# Reading a minibinder interface on a sigma-70 factor

The surface covered by this binder was mostly helical: a stretch of hydrophobic side chains, with lysine, arginine and glutamate along its edges. It belonged to an RNA polymerase sigma-70 factor from Bacteroidales, a member of the family that directs bacterial RNA polymerase to promoters. Every structure and every verdict on binding here came from computation, and none from experiment.

Target sequence: MDKYSDFENLYVDYFPRLVRFVREYVISGEDAENIVQDVFEEIWKRKDGFSDNINLVAFLFTSVKNRSLNFLSRELTMKKVENAIQEEYFLSLQLKHDSLEVLDVKFADDESLEQLLHKTIDSLPERCREIFIKCKLEGRKQKDVALEMGISQNTIETQMGIAYKKIREELKDYFPLLLFLMHIWKH

Starting binder sequence: MSSLLEVLMSMTPEEKAEVEAAVAKDAEALAAADGDGGSSETLFFPMLIVLVVELYALRYRRRQ

Modelled complex:
């Protein structure tokens, strides 16, 4: 495939999804579109291209995240000077900025989302972990697992809830990445 | 992130349908357990968690 066809397909597929993601942090639709447009302009200028679509989408995430963070930083600075901002709006900007900044610290540690989930599942109490692996990871029916382990389906439901609560707690700092994945998943 | 992104970008139509159904079902269950179910905003965070778990489970099964 030539470069122009690949770029057009990329733009059509991802521009609206990335705008929706950026709008979680940047309220102005025009500003969000400008951020995403700048990222696609950067991709067009890139001589070497990308080794595969995974690296490309990872670049898209990092680029829109960093530009959104920079936008929020400028907004926070400007609104401090204006002196007329509602405290609630300023706090909202600060929370959005901090959410993106925390993710940068996590990426600096090189821990992937898959590795985090693996560690979290390994940290579950033994019975909870066994139930989660068999029912969720192996995809076995709860009735069959209940019979094998000699426990009730209610016990399985309780243990699955415990597992999800632990996973939820461990993923709280990765919220912007989870948002990105959902926006890529949904068209 | 690249491994779960790889799964997300390589799902078959059947796998996409399975993930969609599981996210809807389990997110409702998680939202109801929190006592504020029925709102699309209260389902949002549970949906993110279930999606990521479903991607991890697909990767786990592909490696078997």
């Amino acid at each position: 495939m030539d470069k122009y066809s690949d770029f057009e397909n990329l733009y059509v597929d991802y521009f609206p999804r990335l705008v929706r993601f950026v709008r979680e942090y940047v309220i102005s639709g025009e500003d969000a579109e400008n951020i995403v447009q700048d990222v696609f302009e950067e991709i067009w200028k890139r001589k070497d291209g990308f080794s595969d679509n995974i690296n490309l989408v990872a670049f898209l995430f990092t680029s829109v995240k960093n530009r959104s963070l920079n936008f929020l930083s400028r907004e926070l600075t400007m609104k401090k000077v204006e002196n007329a901002i509602q405290e609630e709006y300023f706090l909202s900007l600060q929370l959005k900025h901090d959410s993106l900044e925390v993710l940068d610290v996590k990426f600096a540690d090189d821990e992937s989302l898959e590795q985090l989930l693996h560690k979290t599942i390994d940290s579950l109490p033994e019975r909870c972990r066994e139930i989660f692996i068999k029912c969720k990871l192996e995809g076995r029916k709860q009735k069959d697992v209940a019979l094998e382990m000699g426990i009730s389906q209610n016990t399985i439901e309780t243990q699955m809830g415990i597992a999800y609560k632990k996973i939820r707690e461990e993923l709280k700092d990765y919220f912007p990445l989870l948002l990105f994945l959902m926006h890529i998943w949904k068209h | 992130m690249s491994s779960l992104l790889e799964v997300l970008m390589s799902m078959t139509p059947e796998e996409k349908a399975e993930v969609e159904a599981a996210v809807a079902k389990d997110a409702e269950a998680l939202a109801a357990a929190d006592g504020d179910g029925g709102s699309s905003e209260t389902l949002f965070f549970p949906m993110l968690i279930v999606l990521v778990v479903e991607l991890y489970a697909l990767r786990y099964r592909r490696r078997q």

The binder had 64 residues and three helices. Its third helix lay along the hydrophobic stretch, while the first two touched neighbouring patches. Each variant carried one substitution and was compared with the running best, initially the starting design.

## 1. Asp34 to Trp

Binder Asp34, in the loop after the second helix, formed a salt bridge with target Arg168 and was replaced by Trp. Predicted affinity stayed about level, and the starting design remained the running best.

The tryptophan packed against Arg168 instead. An aromatic ring can lie favourably against an arginine, so one interaction may have compensated for the other.

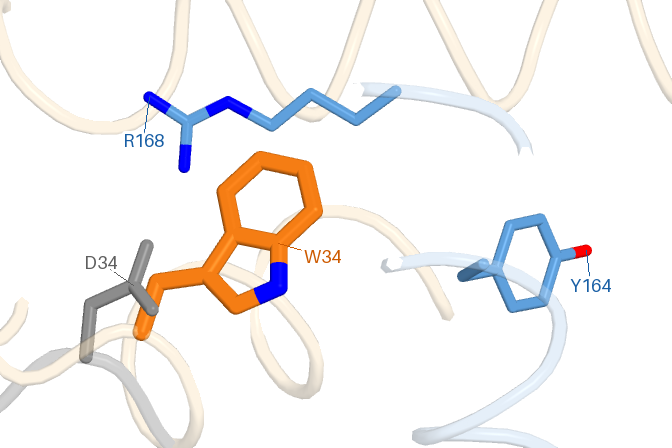
Asp34 to Trp near target Tyr164 and Arg168, with the old binder laid onto the new pose, the old side chain gray, the new one orange and target residues blue. In every panel, a dashed line is a polar contact in that particular model; the discussion ignores those that don't recur across predictions.

## 2. Glu54 to Leu

In the binder's third helix, Glu54 made a salt bridge with target Lys136. Changing it to Leu was predicted to diminish binding, and the substitution was dropped.

Leucine only grazed Lys136. The likely cost was the lost charge pairing, with almost no hydrophobic contact offered in return.

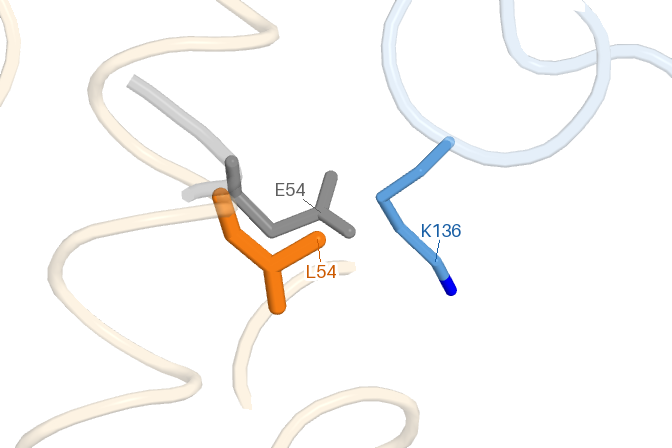
Binder Glu54 to Leu, shown with target Lys136.

## 3. Arg61 to Phe

Near the end of the third helix, binder Arg61 hydrogen-bonded to the backbone of target Lys136 and Leu137. The variant with Phe here was predicted to bind worse and was set aside.

The ring did find partners, resting on target Ile133, Leu137 and Glu138. However, a phenylalanine side chain cannot donate hydrogen bonds to backbone carbonyls, and the new packing apparently did not repay that loss.

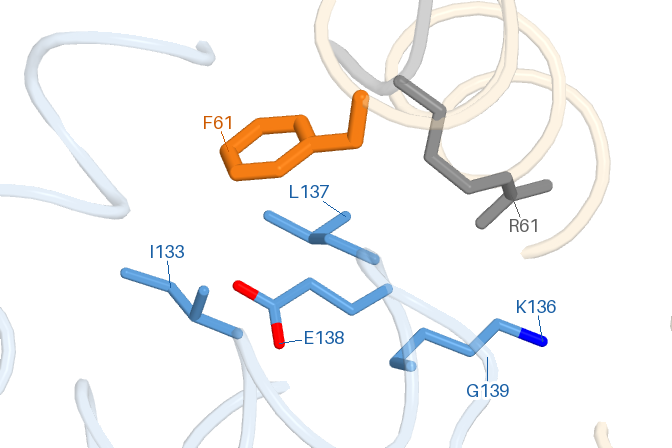
Binder Arg61 to Phe, with target Ile133, Lys136, Leu137, Glu138 and Gly139.

## 4. Phe45 to Glu

Binder Phe45, early in the third helix, lay against target Arg168 and Phe175 and was changed to Glu. Predicted affinity rose, making this variant the running best.

The glutamate formed a salt bridge with Arg168 while still touching Phe175, and binder Leu30 also came to rest on Arg168. Glutamate probably suited this boundary between charged and nonpolar surface because its methylene groups could pack while its carboxylate paired with the arginine.

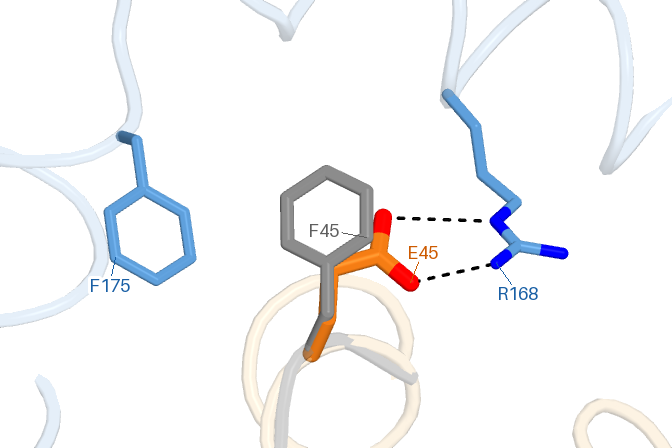
Binder Phe45 to Glu, beside target Arg168 and Phe175.

## 5. Leu4 to Ala

Leu4, at the start of the binder's first helix, packed against target Leu113 and Glu114. Shortening it to Ala was expected to hurt binding, so leucine was kept.

Alanine lost those contacts and merely brushed target Leu181. Its methyl group was presumably too short to fill the space that leucine had occupied.

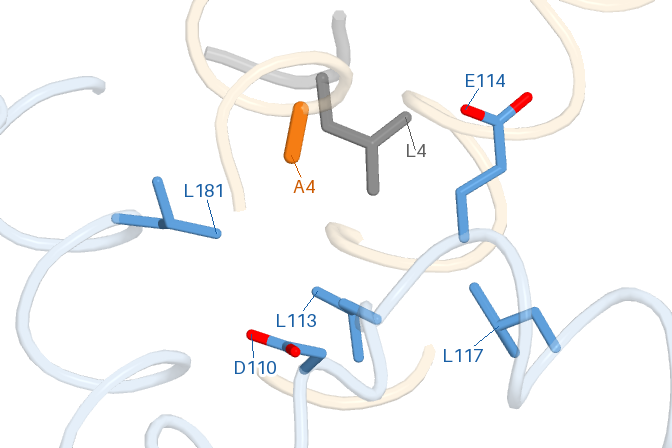
Binder Leu4 to Ala, among target Asp110, Leu113, Glu114, Leu117 and Leu181.

## 6. Leu48 to Met

Binder Leu48, in the third helix, sat against target Phe175, Leu178, Leu179 and Met182 and was replaced by Met. The variant was predicted to bind about as well as the running best, which stayed in place.

Methionine reached the same target residues. With similar size and hydrophobicity, it seemed to give the patch nothing new.

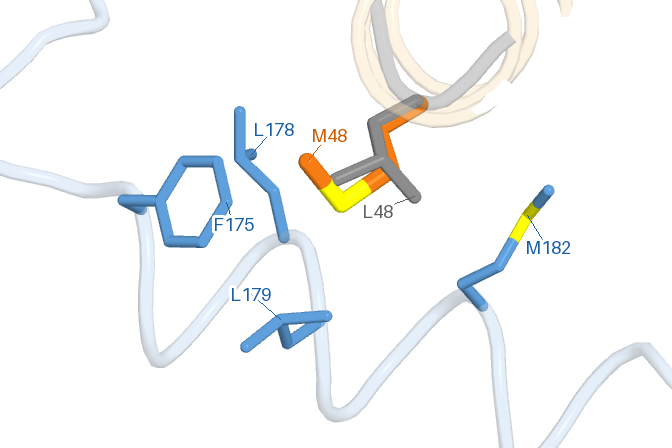
Binder Leu48 to Met, against target Phe175, Leu178, Leu179 and Met182.

## 7. Glu54 to Lys

Binder Glu54, the salt-bridge partner of target Lys136, was next changed to Lys. This was predicted to destabilize the complex severely and was not carried forward.

The new lysine had no stable contact with the target. Binder Val53 also lost Lys136, and binder Met9 lost target Asn53 and Val57. Leucine had only removed an attraction, whereas lysine put like charges near each other, which plausibly explained the larger penalty.

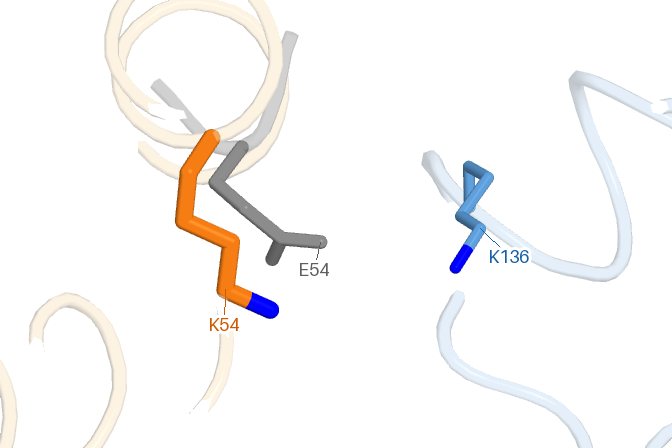
Binder Glu54 to Lys, shown with target Lys136.

## 8. Leu4 to Gly

Binder Leu4, which covered target Leu113 and Glu114, was replaced by Gly. Predicted affinity fell sharply, and the running best was retained.

Glycine made no lasting target contact. Further along the helix, binder Leu8 lost target Leu181, and binder Met9 lost target Asn53 and Val57. The trend from Leu through Ala to Gly suggested that side-chain bulk anchored this helix, and glycine's flexibility may have loosened it further.

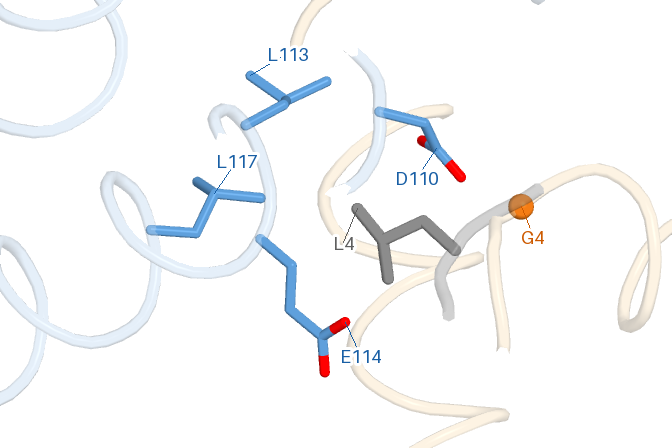
Binder Leu4 to Gly, with target Asp110, Leu113, Glu114 and Leu117.

## 9. Glu20 to Tyr

In the binder's second helix, Glu20 rested on target Trp185. With Tyr in its place, the design was predicted to bind worse, and the substitution was discarded.

Tyrosine kept the Trp185 contact and added target His187, so the local contacts did not explain the result. Elsewhere, binder Leu30 lost target Arg168 and binder Ile49 lost target Tyr164, so a shift in the pose may have contributed.

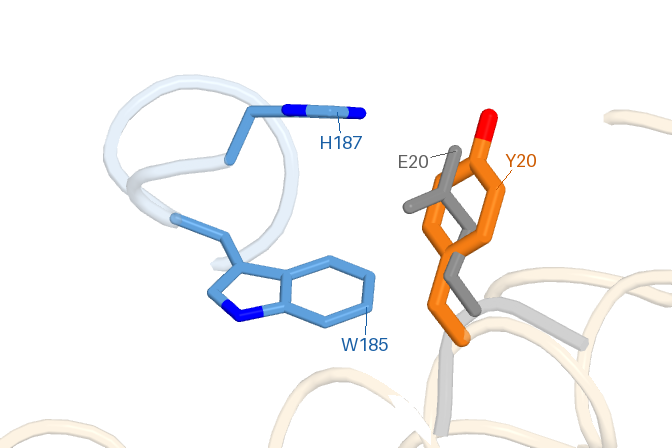
Binder Glu20 to Tyr, near target Trp185 and His187.

## 10. Val23 to Thr

Binder Val23, one turn further along, also touched target Trp185 and was changed to Thr. Predicted binding was essentially unchanged, and valine stayed.

Threonine, similar in shape but more polar, held no consistent contact with the target. The valine's contact was probably a minor one, although binder Val50 gained packing on target Tyr164 and may have offset the loss.

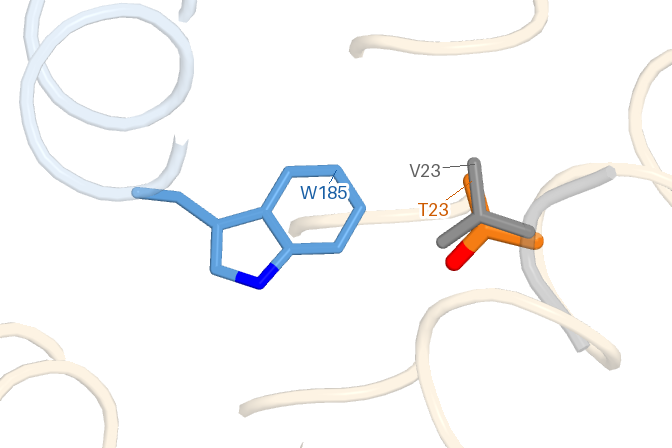
Binder Val23 to Thr, beside target Trp185.

## 11. Met1 to Arg

In the running best, the binder's N-terminal Met1 only skimmed target Glu114. Replacing it with Arg was expected neither to help nor to hurt appreciably, and the change was not adopted.

Arginine packed on target Ile54 and hydrogen-bonded to target Asn55. Chain ends tend to be mobile and exposed to water, which may be why these contacts added so little.

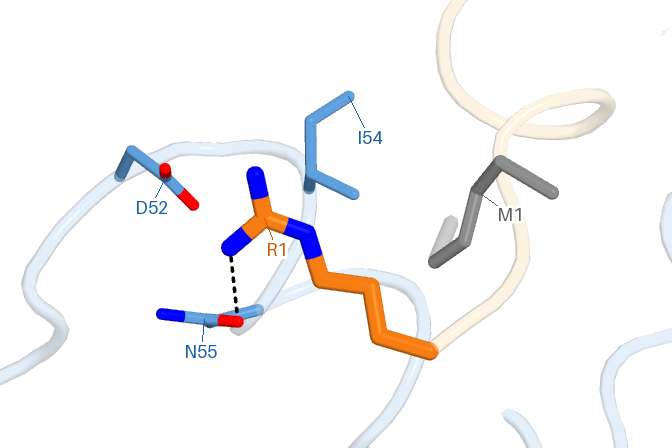
Binder Met1 to Arg near target Asp52, Ile54 and Asn55, with the old binder laid onto the new pose.

## 12. Pro46 to Tyr

Binder Pro46, in the third helix, made only glancing contact with target Arg168 and was changed to Tyr. The substitution was predicted to boost binding, and this variant, which also carried Glu45, became the running best.

Tyrosine packed against target Tyr164 and Arg168, while binder Ile49 gained target Ile167 and Phe175. Binder Met9 moved from target Asn53 and Val57 to Arg17, and binder Leu30 lost Arg168. The ring probably helped by covering an aromatic and cationic surface that proline scarcely reached. Removing proline also restored a backbone NH, which may have steadied the helix.

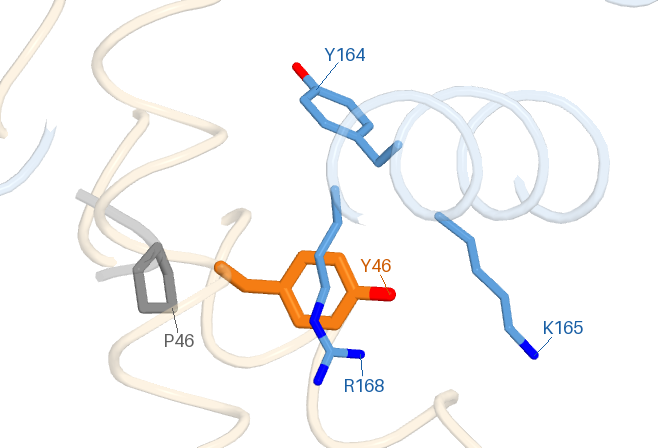
Binder Pro46 to Tyr, with target Tyr164, Lys165 and Arg168.

## 13. Leu51 to Phe

Binder Leu51, midway along the third helix, contacted target Met182 and Trp185 and was enlarged to Phe. Predicted affinity hardly moved, leaving the running best as it was.

The ring kept those partners and added target Leu181. Among other shifts, binder Leu8 lost target Ile184, binder Val23 lost Trp185, and binder Leu48 lost target Leu179. The extra bulk appeared to redistribute packing without a net gain.

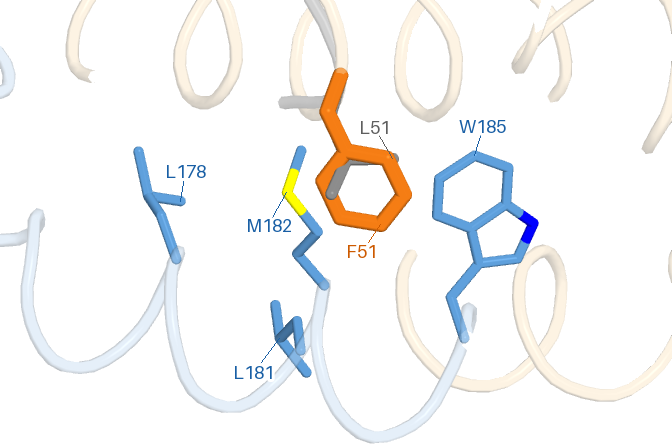
Binder Leu51 to Phe, among target Leu178, Leu181, Met182 and Trp185.

## 14. Asp26 to Glu

From the second helix, binder Asp26 formed a salt bridge with target Lys136. The variant with Glu was predicted to bind about equally well and was not taken forward.

The longer acid preserved the salt bridge and added a hydrogen bond to target Tyr164. Such a bond often just replaces one to water, which could account for the lack of gain.

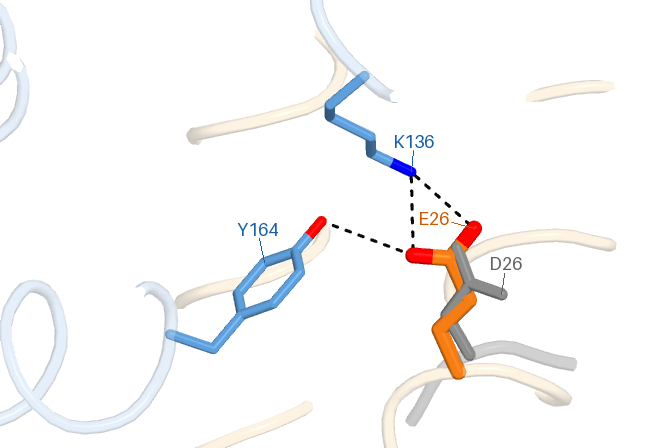
Binder Asp26 to Glu, near target Lys136 and Tyr164.

## 15. Leu48 to Met

Binder Leu48, still against target Phe175, Leu178, Leu179 and Met182, was again changed to Met, now with Tyr46 present. Predicted binding held steady, and leucine was retained.

Methionine once more kept the same partners, suggesting that the nearby tyrosine had not altered what this position accepted.

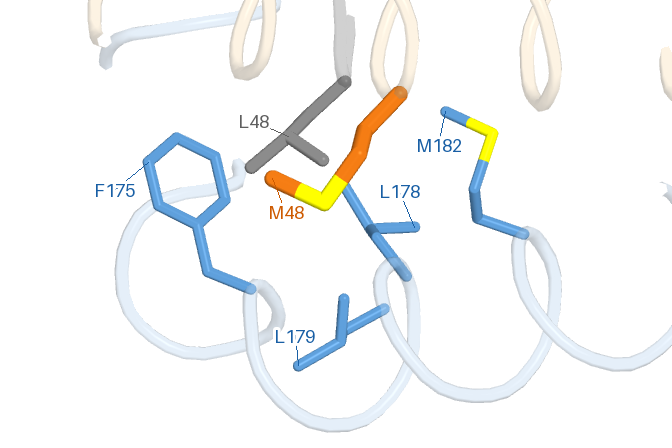
Binder Leu48 to Met, shown with target Phe175, Leu178, Leu179 and Met182.

## 16. Leu48 to Ser

The same binder Leu48, on the hydrophobic patch from target Phe175 to Met182, was replaced by the small, polar Ser. This was predicted to leave the complex about as stable as before, and the running best stood.

Serine touched only target Leu178. Binder Phe44 gained target His183 and binder Leu5 gained target Ile54, but other contacts disappeared, so the contacts did not readily explain the tolerance. Taken with the methionine variants, this suggested that position 48 contributed less than its extensive packing implied.

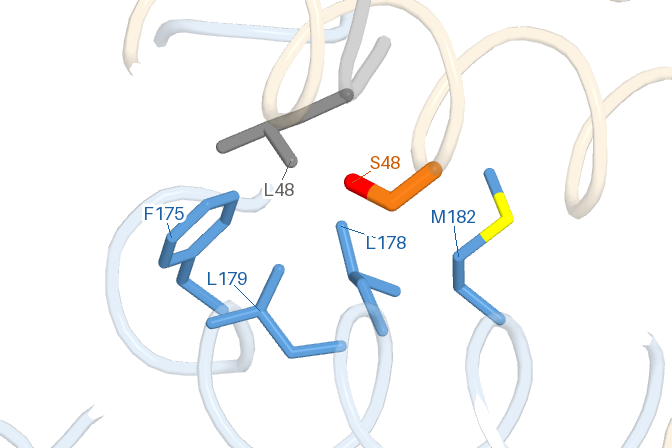
Binder Leu48 to Ser, against target Phe175, Leu178, Leu179 and Met182.

## The resulting design

The overall best was variant 12, which combined Phe45 to Glu with Pro46 to Tyr. It was predicted to bind better than the starting design, and its interface was modelled with confidence.

Final binder sequence: MSSLLEVLMSMTPEEKAEVEAAVAKDAEALAAADGDGGSSETLFEYMLIVLVVELYALRYRRRQ

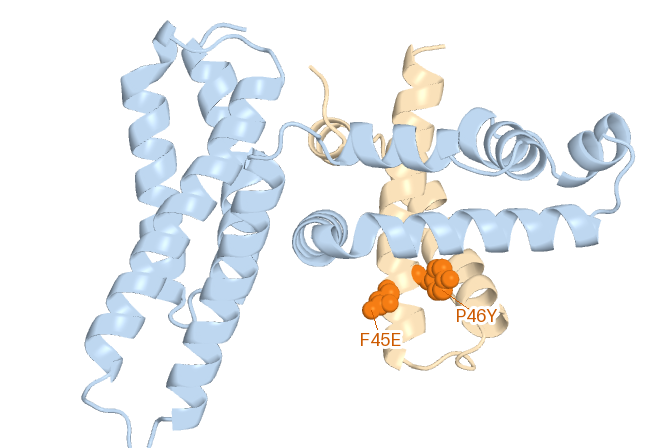
The whole final complex, with the target pale blue, the binder pale orange and the side chains that differ from the start as orange spheres.

## What the target wanted from a binder

The predictions favoured a hydrophobic helical face with well-matched polar groups at its edges. Binder Ile49, Val52, Val53 and Tyr56 formed much of that face, covering target residues that included Leu117, Leu137, Tyr164 and Ile167. These binder positions were never varied, so their importance rested on contacts alone.

Around target Arg168, the predictions favoured an acid at binder position 45 and an aromatic ring at 46. Near target Lys136, they favoured an acid at binder position 54 and a hydrogen-bond donor such as Arg at 61. Binder position 4 did best with leucine's hydrophobic bulk against target Leu113. Binder positions 1, 23, 26, 34, 48 and 51 tolerated the substitutions tried, without a predicted gain.

The changes to avoid, by these predictions, were reversing the charge at binder position 54 and shrinking Leu4, especially to Gly. Replacing binder Glu20, Glu54 or Arg61 with the aromatic or hydrophobic residues tried also lowered predicted affinity, even where the new side chain touched more of the target.